# An antibody Fv against a Nocardioides TY-Chap domain

The binder covered a patch of mixed character on a TY-Chap domain-containing protein from an unclassified Nocardioides. Two helical stretches presented nonpolar side chains interspersed with polar and acidic ones, and beside them a strand ran into an acidic loop.

Target sequence: MGNGWQAFGHRLLRELSELPVGASLLVSEPDPEPSPAPARKWWQFTANRPRAVPGCYLQFQRWEEVVRAECVSGAYRVVSESAHAELMALGWSDPATQPARWGTDNYVYDADPDELEPLADLCVQSLELIGAKADAAWTWRVTGSA

Starting Fv: VH: QVQLQQSGPGLVKPSGTLSLTCAVSGASIIGSHQWSWVRQSPGRGLEWIGGITSDRITYYSPSLKSRVTMSVDQPKNQFSLHLTSVTAADTAVYYCARLNAFYFYWGQGTLVTVSS VL: DIQLTQSPSSLSVSVGDRVTITCRASQAISKLVAWYQQKPGKAPKLLLYAVDKLRSGVPSRFSGSGSGTDFTLTISSLQPEDFATYYCQHNNLLIFFGGGTKVEIK

This is the structural model for those sequences.
């Protein structure tokens, strides 16, 4: 049990390690409706309106000195109080109190580009906490810098 | 690579205030990490003092909470510790550190002696 | 309030010995458990995080295990550079350290 998460984590680490400065990565579980990235309109090319509970997702922005990770929050799907508390202990910023200038209602975690392995581990644990399935048909999309 | 550079006086008088600053380079202090202070008495164990996030949420050790404050100076990319009413029991090596989800990345440490 | 009790507080061993250090929590805790090695005059150095994940560059003779209240660091065959003090840590918004285990040459 959990073997799919090992493969997922390995792939996530590879994708993050290869992510160019200025690019973004979106990693999504399937859902019946496209899930808009909160405040990330530059990659949203269809005008889908959020109406259903989206599948779980992570998104990443690579900058020169930081990788910003986002994990889908209670703004878009049910996150239990116990899951929220564990995400806070992992070090995610609380969506309710984080700076509005970050432009997102998701959990945010900024990682050093030299520490991508613990970032991948954090993200896997976080997906498990919010009920994601390792064997889902995950999509992996890199955008930006183009 | 993230670098943590500590500064502050190595000698503090009893009843005074211990003040230390940690300058961060190679990463922005605005991130979601916790910026922390840990101390260690000579020949003794590690004691977490507290931490502060970039959005200024503080977490303090319950045993030190009444005497400790922490702050972030975003323009200087620094964070600071203030410990009031010090006694000889506060003599220790003080480490600044960055906490990711799982573990600390440590500064080099500064011995602070509380002595008259 | 969570307390971490390390045992033993010290031990005297020879190169090649298998070393086992335990960290016991006063109540069940999550797997946000890390282990550090510290040599005199140096900052602690991370060995393991998340109970059993080895930091890049740390020799594979170091391993970790545990859940609930009991966590263990194992050195499978002690080397001369492994004489040091070892600390466990738990993160639950507040940070808790074990009291340390000094590993000395016999």
């Amino acid at each position: 049990m959990g073997n799919g998460w090992q493969a997922f984590g390995h792939r996530l680490l590879r994708e993050l390690s290869e992510l160019p400065v200025g690019a973004s990565l979106l990693v999504s579980e399937p859902d019946p409706e496209p899930s808009p990235a909160p405040a990330r309109k530059w990659w949203q090319f269809t005008a889908n309106r959020p109406r259903a509970v989206p599948g779980c997702y992570l998104q990443f922005q690579r900058w020169e000195e930081v990788v910003r990770a986002e994990c889908v929050s209670g703004a878009y799907r049910v996150v239990s109080e116990s899951a929220h508390a564990e995400l806070m202990a992992l070090g995610w910023s609380d969506p309710a109190t984080q700076p509005a200038r970050w432009g997102t209602d998701n959990y945010v975690y900024d990682a050093d580009p030299d520490e991508l392995e613990p970032l991948a581990d954090l993200c896997v644990q976080s997906l498990e906490l919010i009920g994601a399935k390792a064997d889902a048909a995950w999509t992996w999309r890199v955008t930006g810098s183009a | 690579q993230v670098q943590l550079q500590q500064s502050g006086p190595g000698l503090v008088k009893p009843s005074g205030t211990l003040s230390l600053t940690c300058a961060v380079s190679g990463a922005s202090i605005i991130g979601s990490h916790q910026w922390s202070w840990v101390r260690q008495s000579p020949g003794r164990g590690l004691e977490w003092i507290g931490g502060i996030t970039s959005d200024r949420i503080t977490y303090y050790s319950p045993s030190l909470k009444s005497r400790v404050t922490m702050s972030v100076d975003q323009p200087k990319n620094q964070f600071s510790l203030h410990l009031t009413s010090v006694t000889a029991a506060d003599t220790a090596v003080y480490y600044c550190a960055r906490l990711n989800a799982f573990y600390f990345y440590w500064g080099q440490g500064t011995l602070v002696t509380v002595s008259s | 309030d969570i307390q971490l009790t390390q045992s033993p507080s010290s031990l005297s061993v020879s190169v090649g010995d298998r070393v086992t250090i335990t960290c016991r929590a006063s109540q069940a805790i999550s797997k946000l458990v890390a282990w550090y090695q510290q040599k005199p005059g140096k900052a602690p150095k991370l060995l393991l995080y998340a109970v059993d994940k080895l930091r890049s560059g740390v020799p594979s003779r170091f391993s970790g295990s545990g859940s609930g209240t009991d966590f263990t660091l194992t050195i499978s065959s002690l080397q001369p550079e492994d004489f040091a003090t070892y600390y466990c840590q738990h993160n639950n918004l507040l940070i808790f350290f074990g009291g340390g285990t000094k590993v000395e040459i016999k």

Binder residues carry H: for the heavy chain or L: for the light chain, and target residues have no prefix. Numbering is sequential along each chain, not an antibody scheme. Every structure and outcome here was predicted by computer, with no experimental check.

At the outset, CDR-H3 lay against L90, Y109 and the helix carrying P118, D121, L122 and Q125. CDR-H1 met the Y109 to A111 strand, while the light chain touched M88, A89, L90 and D121. Each mutant was built on, and compared with, the best design so far, called the template.

## CDR-H3 and the loops on either side

H:N100D altered a CDR-H3 asparagine that had been hydrogen bonded to E115. Predicted affinity decreased sharply, and the mutant could not be placed on the target with confidence. Aspartate has nearly the shape of asparagine, but it trades an amide that can donate hydrogen bonds for a negative charge, probably a poor match for a neighbouring glutamate.

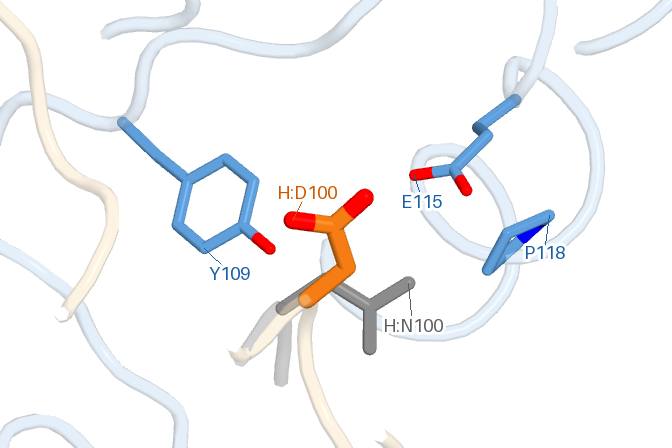
H:N100D laid onto the template's pose near Y109, E115 and P118, with the old side chain gray, the new one orange and target residues blue. These views use one predicted model apiece and draw its polar contacts as dashes; only those that persist from model to model count as bonds in the text.

H:A101L enlarged an alanine that rested against L90, Y109 and L122, with a hydrogen bond from its backbone to Y109. This was a far poorer predicted binder, and no reliable binding mode emerged. Nonpolar surroundings do not guarantee spare room, and the methyl group may already have filled the space.

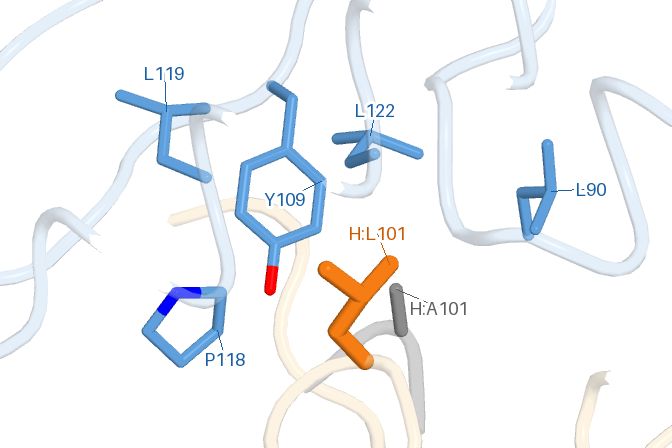
H:A101L among L90, Y109, P118, L119 and L122.

H:G31D added a side chain in CDR-H1, where the glycine had only grazed D110. Predicted affinity fell steeply, leaving the geometry of the complex uncertain. A carboxylate facing D110 and the nearby acidic loop would plausibly be repelled.

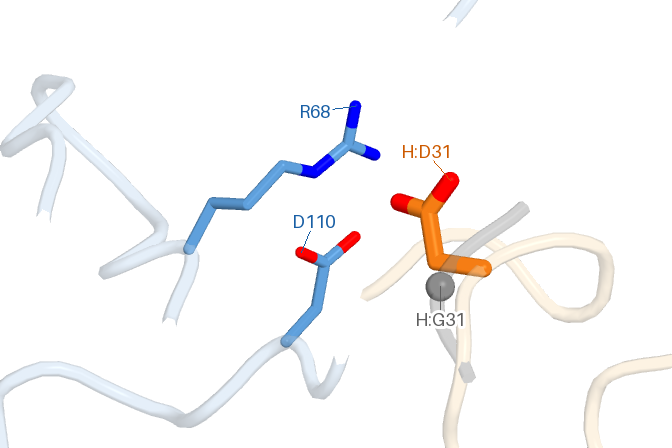
H:G31D with R68 and D110.

H:F102I replaced a phenylalanine that lay across L90, P118, D121, L122 and Q125. The result was a much poorer predicted binder, without a trustworthy docked structure. Isoleucine is also hydrophobic, but it is shorter and branches close to the backbone, so it probably could not cover the surface that the flat ring had spanned.

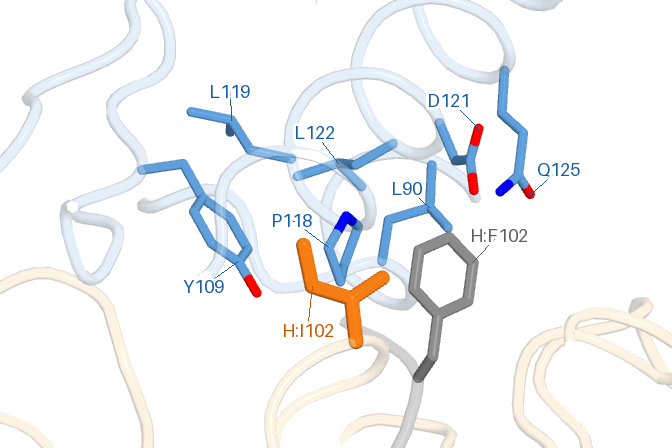
H:F102I beside L90, Y109 and the helix residues P118, L119, D121, L122 and Q125.

L:N92Y put an aromatic ring in CDR-L3, at an asparagine that made only glancing contact with A89. Predicted affinity decreased greatly, and the Fv's position was left in doubt. So faint an original contact explained little, though the ring may have crowded the helix or distorted its own loop.

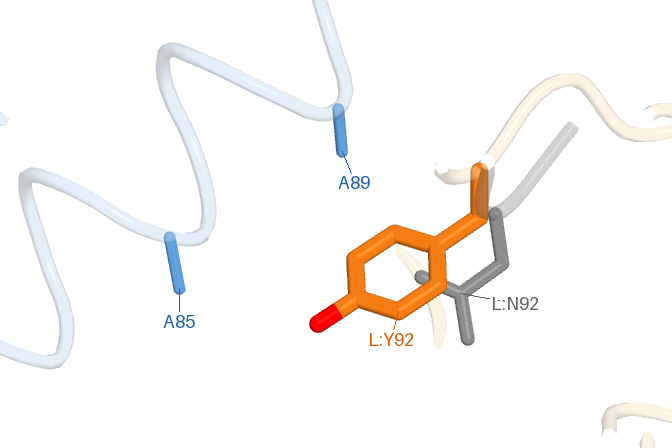
L:N92Y next to A85 and A89.

## The strand and the acidic loop

H:G31L returned to the glycine that brushed D110, this time with a nonpolar side chain. Predicted affinity increased, and the mutant became the template. The leucine settled against V66, A111 and D112, likely burying surface that glycine could not reach. That apparently outweighed some losses elsewhere: H:H33 left A111, L:Y49 left P118, and the backbone hydrogen bond from H:A101 to Y109 disappeared.

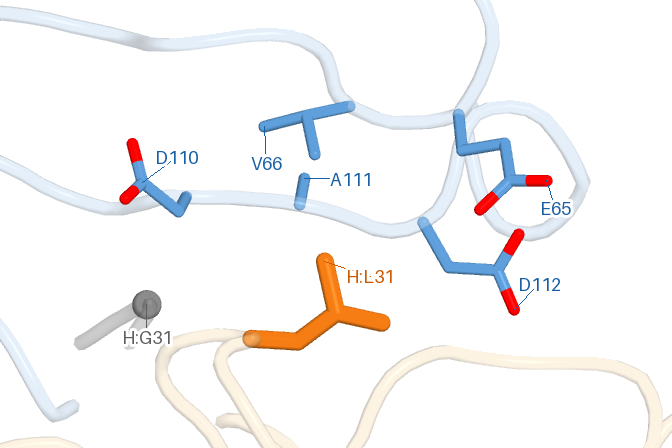
H:G31L with E65, V66, D110, A111 and D112.

H:L31S exchanged that leucine, with its contacts to V66, A111 and D112, for a small polar residue. This mutant was a far poorer predicted binder and had no dependable pose, so the leucine stayed. Taken together, glycine, aspartate, serine and leucine suggested that the site rewarded nonpolar bulk, and that merely having a side chain was not enough.

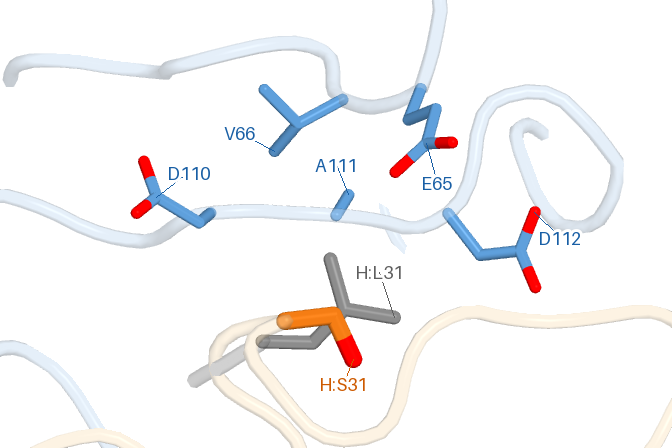
H:L31S facing E65, V66, D110, A111 and D112.

H:R98G removed the arginine at the base of CDR-H3, which had formed salt bridges with D112 and E115. Predicted affinity dropped a long way, and the modelling gave no convincing complex. The acidic loop presumably lost its main counter-charge, although glycine could also have loosened CDR-H3.

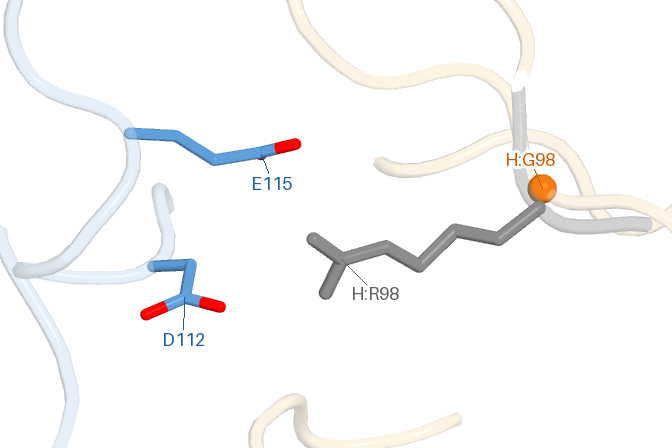
H:R98G superimposed on the template's pose, with D112 and E115.

## The two helices

L:A50L lengthened a CDR-L2 alanine that only just reached Q125. A large increase in predicted affinity followed, and H:G31L/L:A50L became the template. The leucine lay against D121 and Q125, and L:K53 gained packing and a salt bridge with E117. Meanwhile H:A101 lost L122, L:L32 lost A89, and L:N91 gave up a hydrogen bond to the A89 backbone.

The gain probably came from fuller coverage of this helix together with the added charge pair. Polar residues such as D121 and Q125 have methylene groups that a leucine can lean on while their tips stay free for water or other partners.

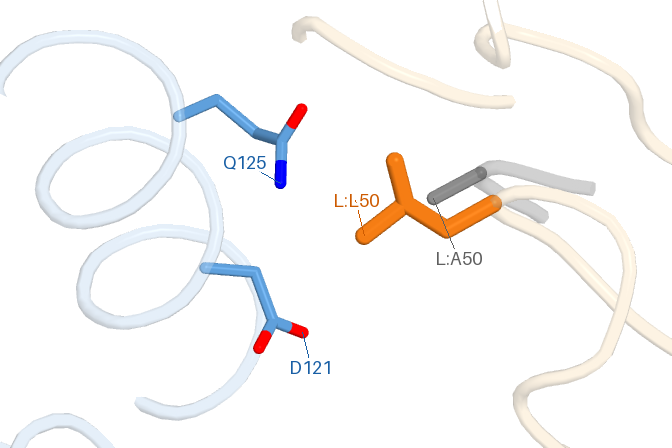
L:A50L alongside D121 and Q125.

H:N100H revisited the CDR-H3 asparagine, which in this template only lightly touched Y109 and P118. It gave a much poorer predicted binder. The histidine packed against P118, L:N91 regained its bond to the A89 backbone, and L:L93 contacted M88. However, H:R98 lost its salt bridge to D112, and H:F102 came away from P118 and Q125.

The ring seemed to win a local contact by displacing more valuable ones. With the aspartate result, this suggested a position that tolerated neither extra bulk nor negative charge.

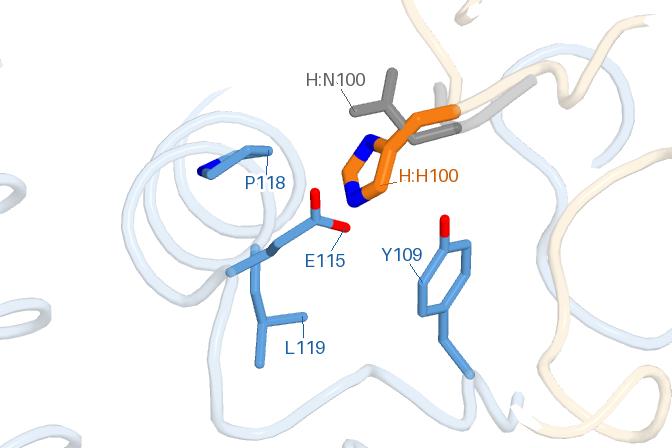
H:N100H near Y109, E115, P118 and L119.

L:L32E placed an acid in CDR-L1, where the leucine had rested on L90. Predicted affinity decreased heavily, and no well-defined binding arrangement was found. The change likely removed a leucine-to-leucine contact and forced a charge against nonpolar surface, where it would be poorly solvated.

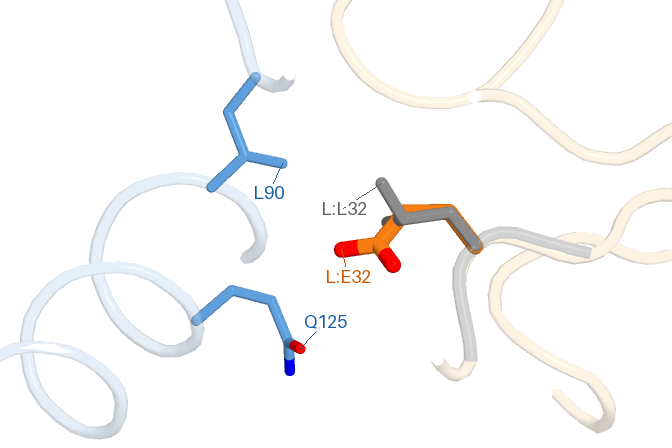
L:L32E overlaid on the template's pose, with L90 and Q125.

## CDR-H1 and CDR-L2

H:S32R replaced a serine that packed against Y109 and D110. Its backbone had hydrogen bonded to Y109 and to the D110 backbone, and its hydroxyl also bonded to the D110 backbone. Predicted affinity was essentially unchanged, and the template kept its serine.

The arginine retained the packing and the backbone-to-backbone bond with D110, but lost the other hydrogen bonds. Instead it bonded to the backbones of G91 and W92 and touched S93, while H:A101 regained L122. The new contacts perhaps only repaid the lost ones and the cost of ordering a long, flexible side chain.

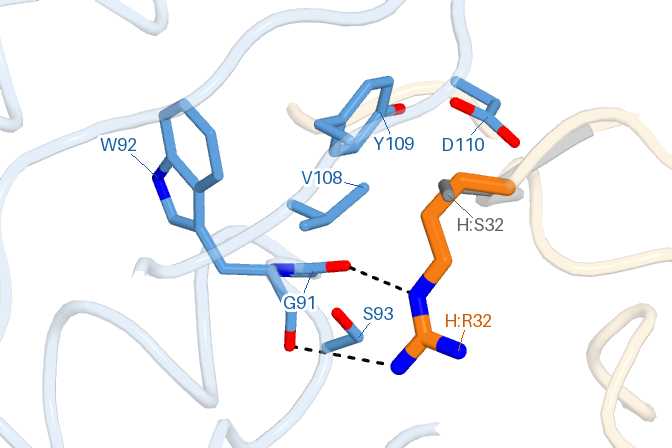
H:S32R with G91, W92, S93, V108, Y109 and D110.

L:R55I changed a CDR-L2 arginine that had no persistent contact with the target. The mutant was neither a better nor a poorer predicted binder to any clear degree, and it was not carried forward. Isoleucine made no lasting contact either. This arginine's charge apparently contributed little, despite the acidic surface nearby.

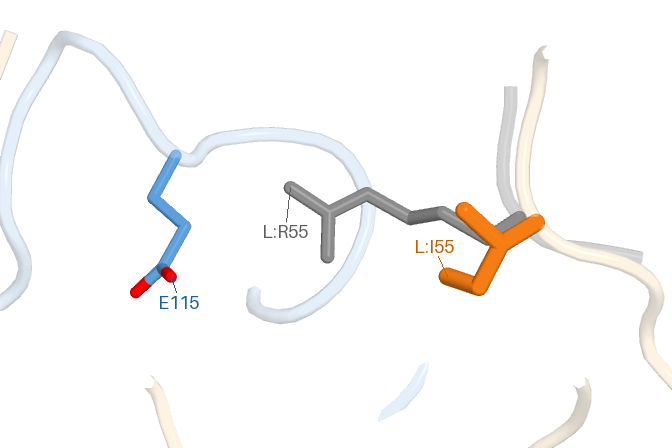
L:R55I with E115.

H:Q34I altered a CDR-H1 glutamine that likewise had no stable contact with the target. Predicted affinity increased, and the change was kept. The isoleucine also stayed off the target, so direct contacts did not explain the gain. It may have packed within the heavy domain and steadied CDR-H1, but that remained a guess.

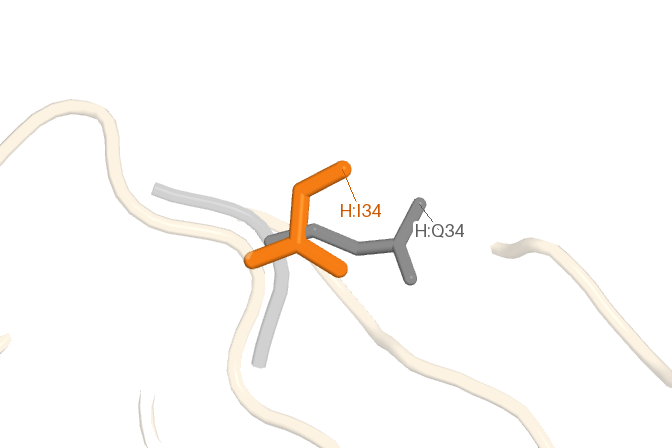
H:Q34I, with no target residue close enough to be drawn.

## The interface as a whole

The best design was H:G31L/H:Q34I/L:A50L, a far better predicted binder than the starting Fv, with a confidently modelled interface.

Final Fv: VH: QVQLQQSGPGLVKPSGTLSLTCAVSGASIILSHIWSWVRQSPGRGLEWIGGITSDRITYYSPSLKSRVTMSVDQPKNQFSLHLTSVTAADTAVYYCARLNAFYFYWGQGTLVTVSS VL: DIQLTQSPSSLSVSVGDRVTITCRASQAISKLVAWYQQKPGKAPKLLLYLVDKLRSGVPSRFSGSGSGTDFTLTISSLQPEDFATYYCQHNNLLIFFGGGTKVEIK

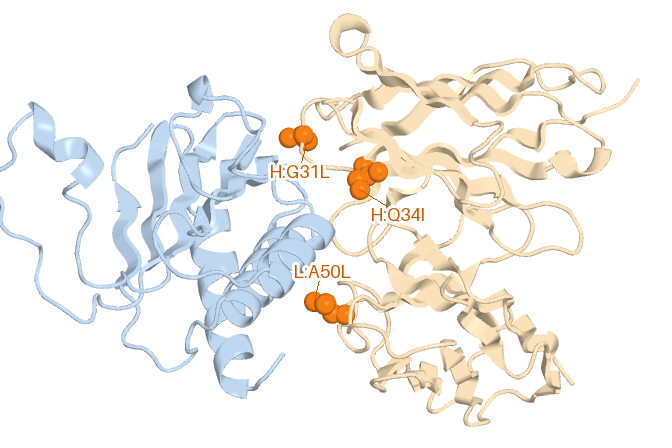
The whole final complex, with the target pale blue, the binder pale orange and side chains that differ from the start as orange spheres.

On the helices, the predictions favored nonpolar side chains of the appropriate size: an aromatic ring at H:102 over P118, D121, L122 and Q125, leucine at L:50 against D121 and Q125, and leucine at L:32 with a small alanine at H:101 against L90. Along the strand, they favored leucine at H:31, covering V66 and D110 to D112. H:32 held the D110 backbone with either serine or arginine, and isoleucine was preferred at H:34 without touching the target.

The acidic residues were met by positive charges and hydrogen bond donors. Arginine at H:98 paired with D112 and E115, and its removal was costly in the predictions. In the final model L:K53 paired with E117 and D121, L:Y49 bonded to D121, and H:H33 bonded to E115, although those three binder positions were never varied.

The predictions argued against acids at H:31, H:100 and L:32, against extra bulk at H:100, H:101 and L:92, and against smaller side chains at H:31, H:98 and H:102. Overall, they favored leucine in the open spaces beside V66 and Q125, with the close fit of CDR-H3 left intact.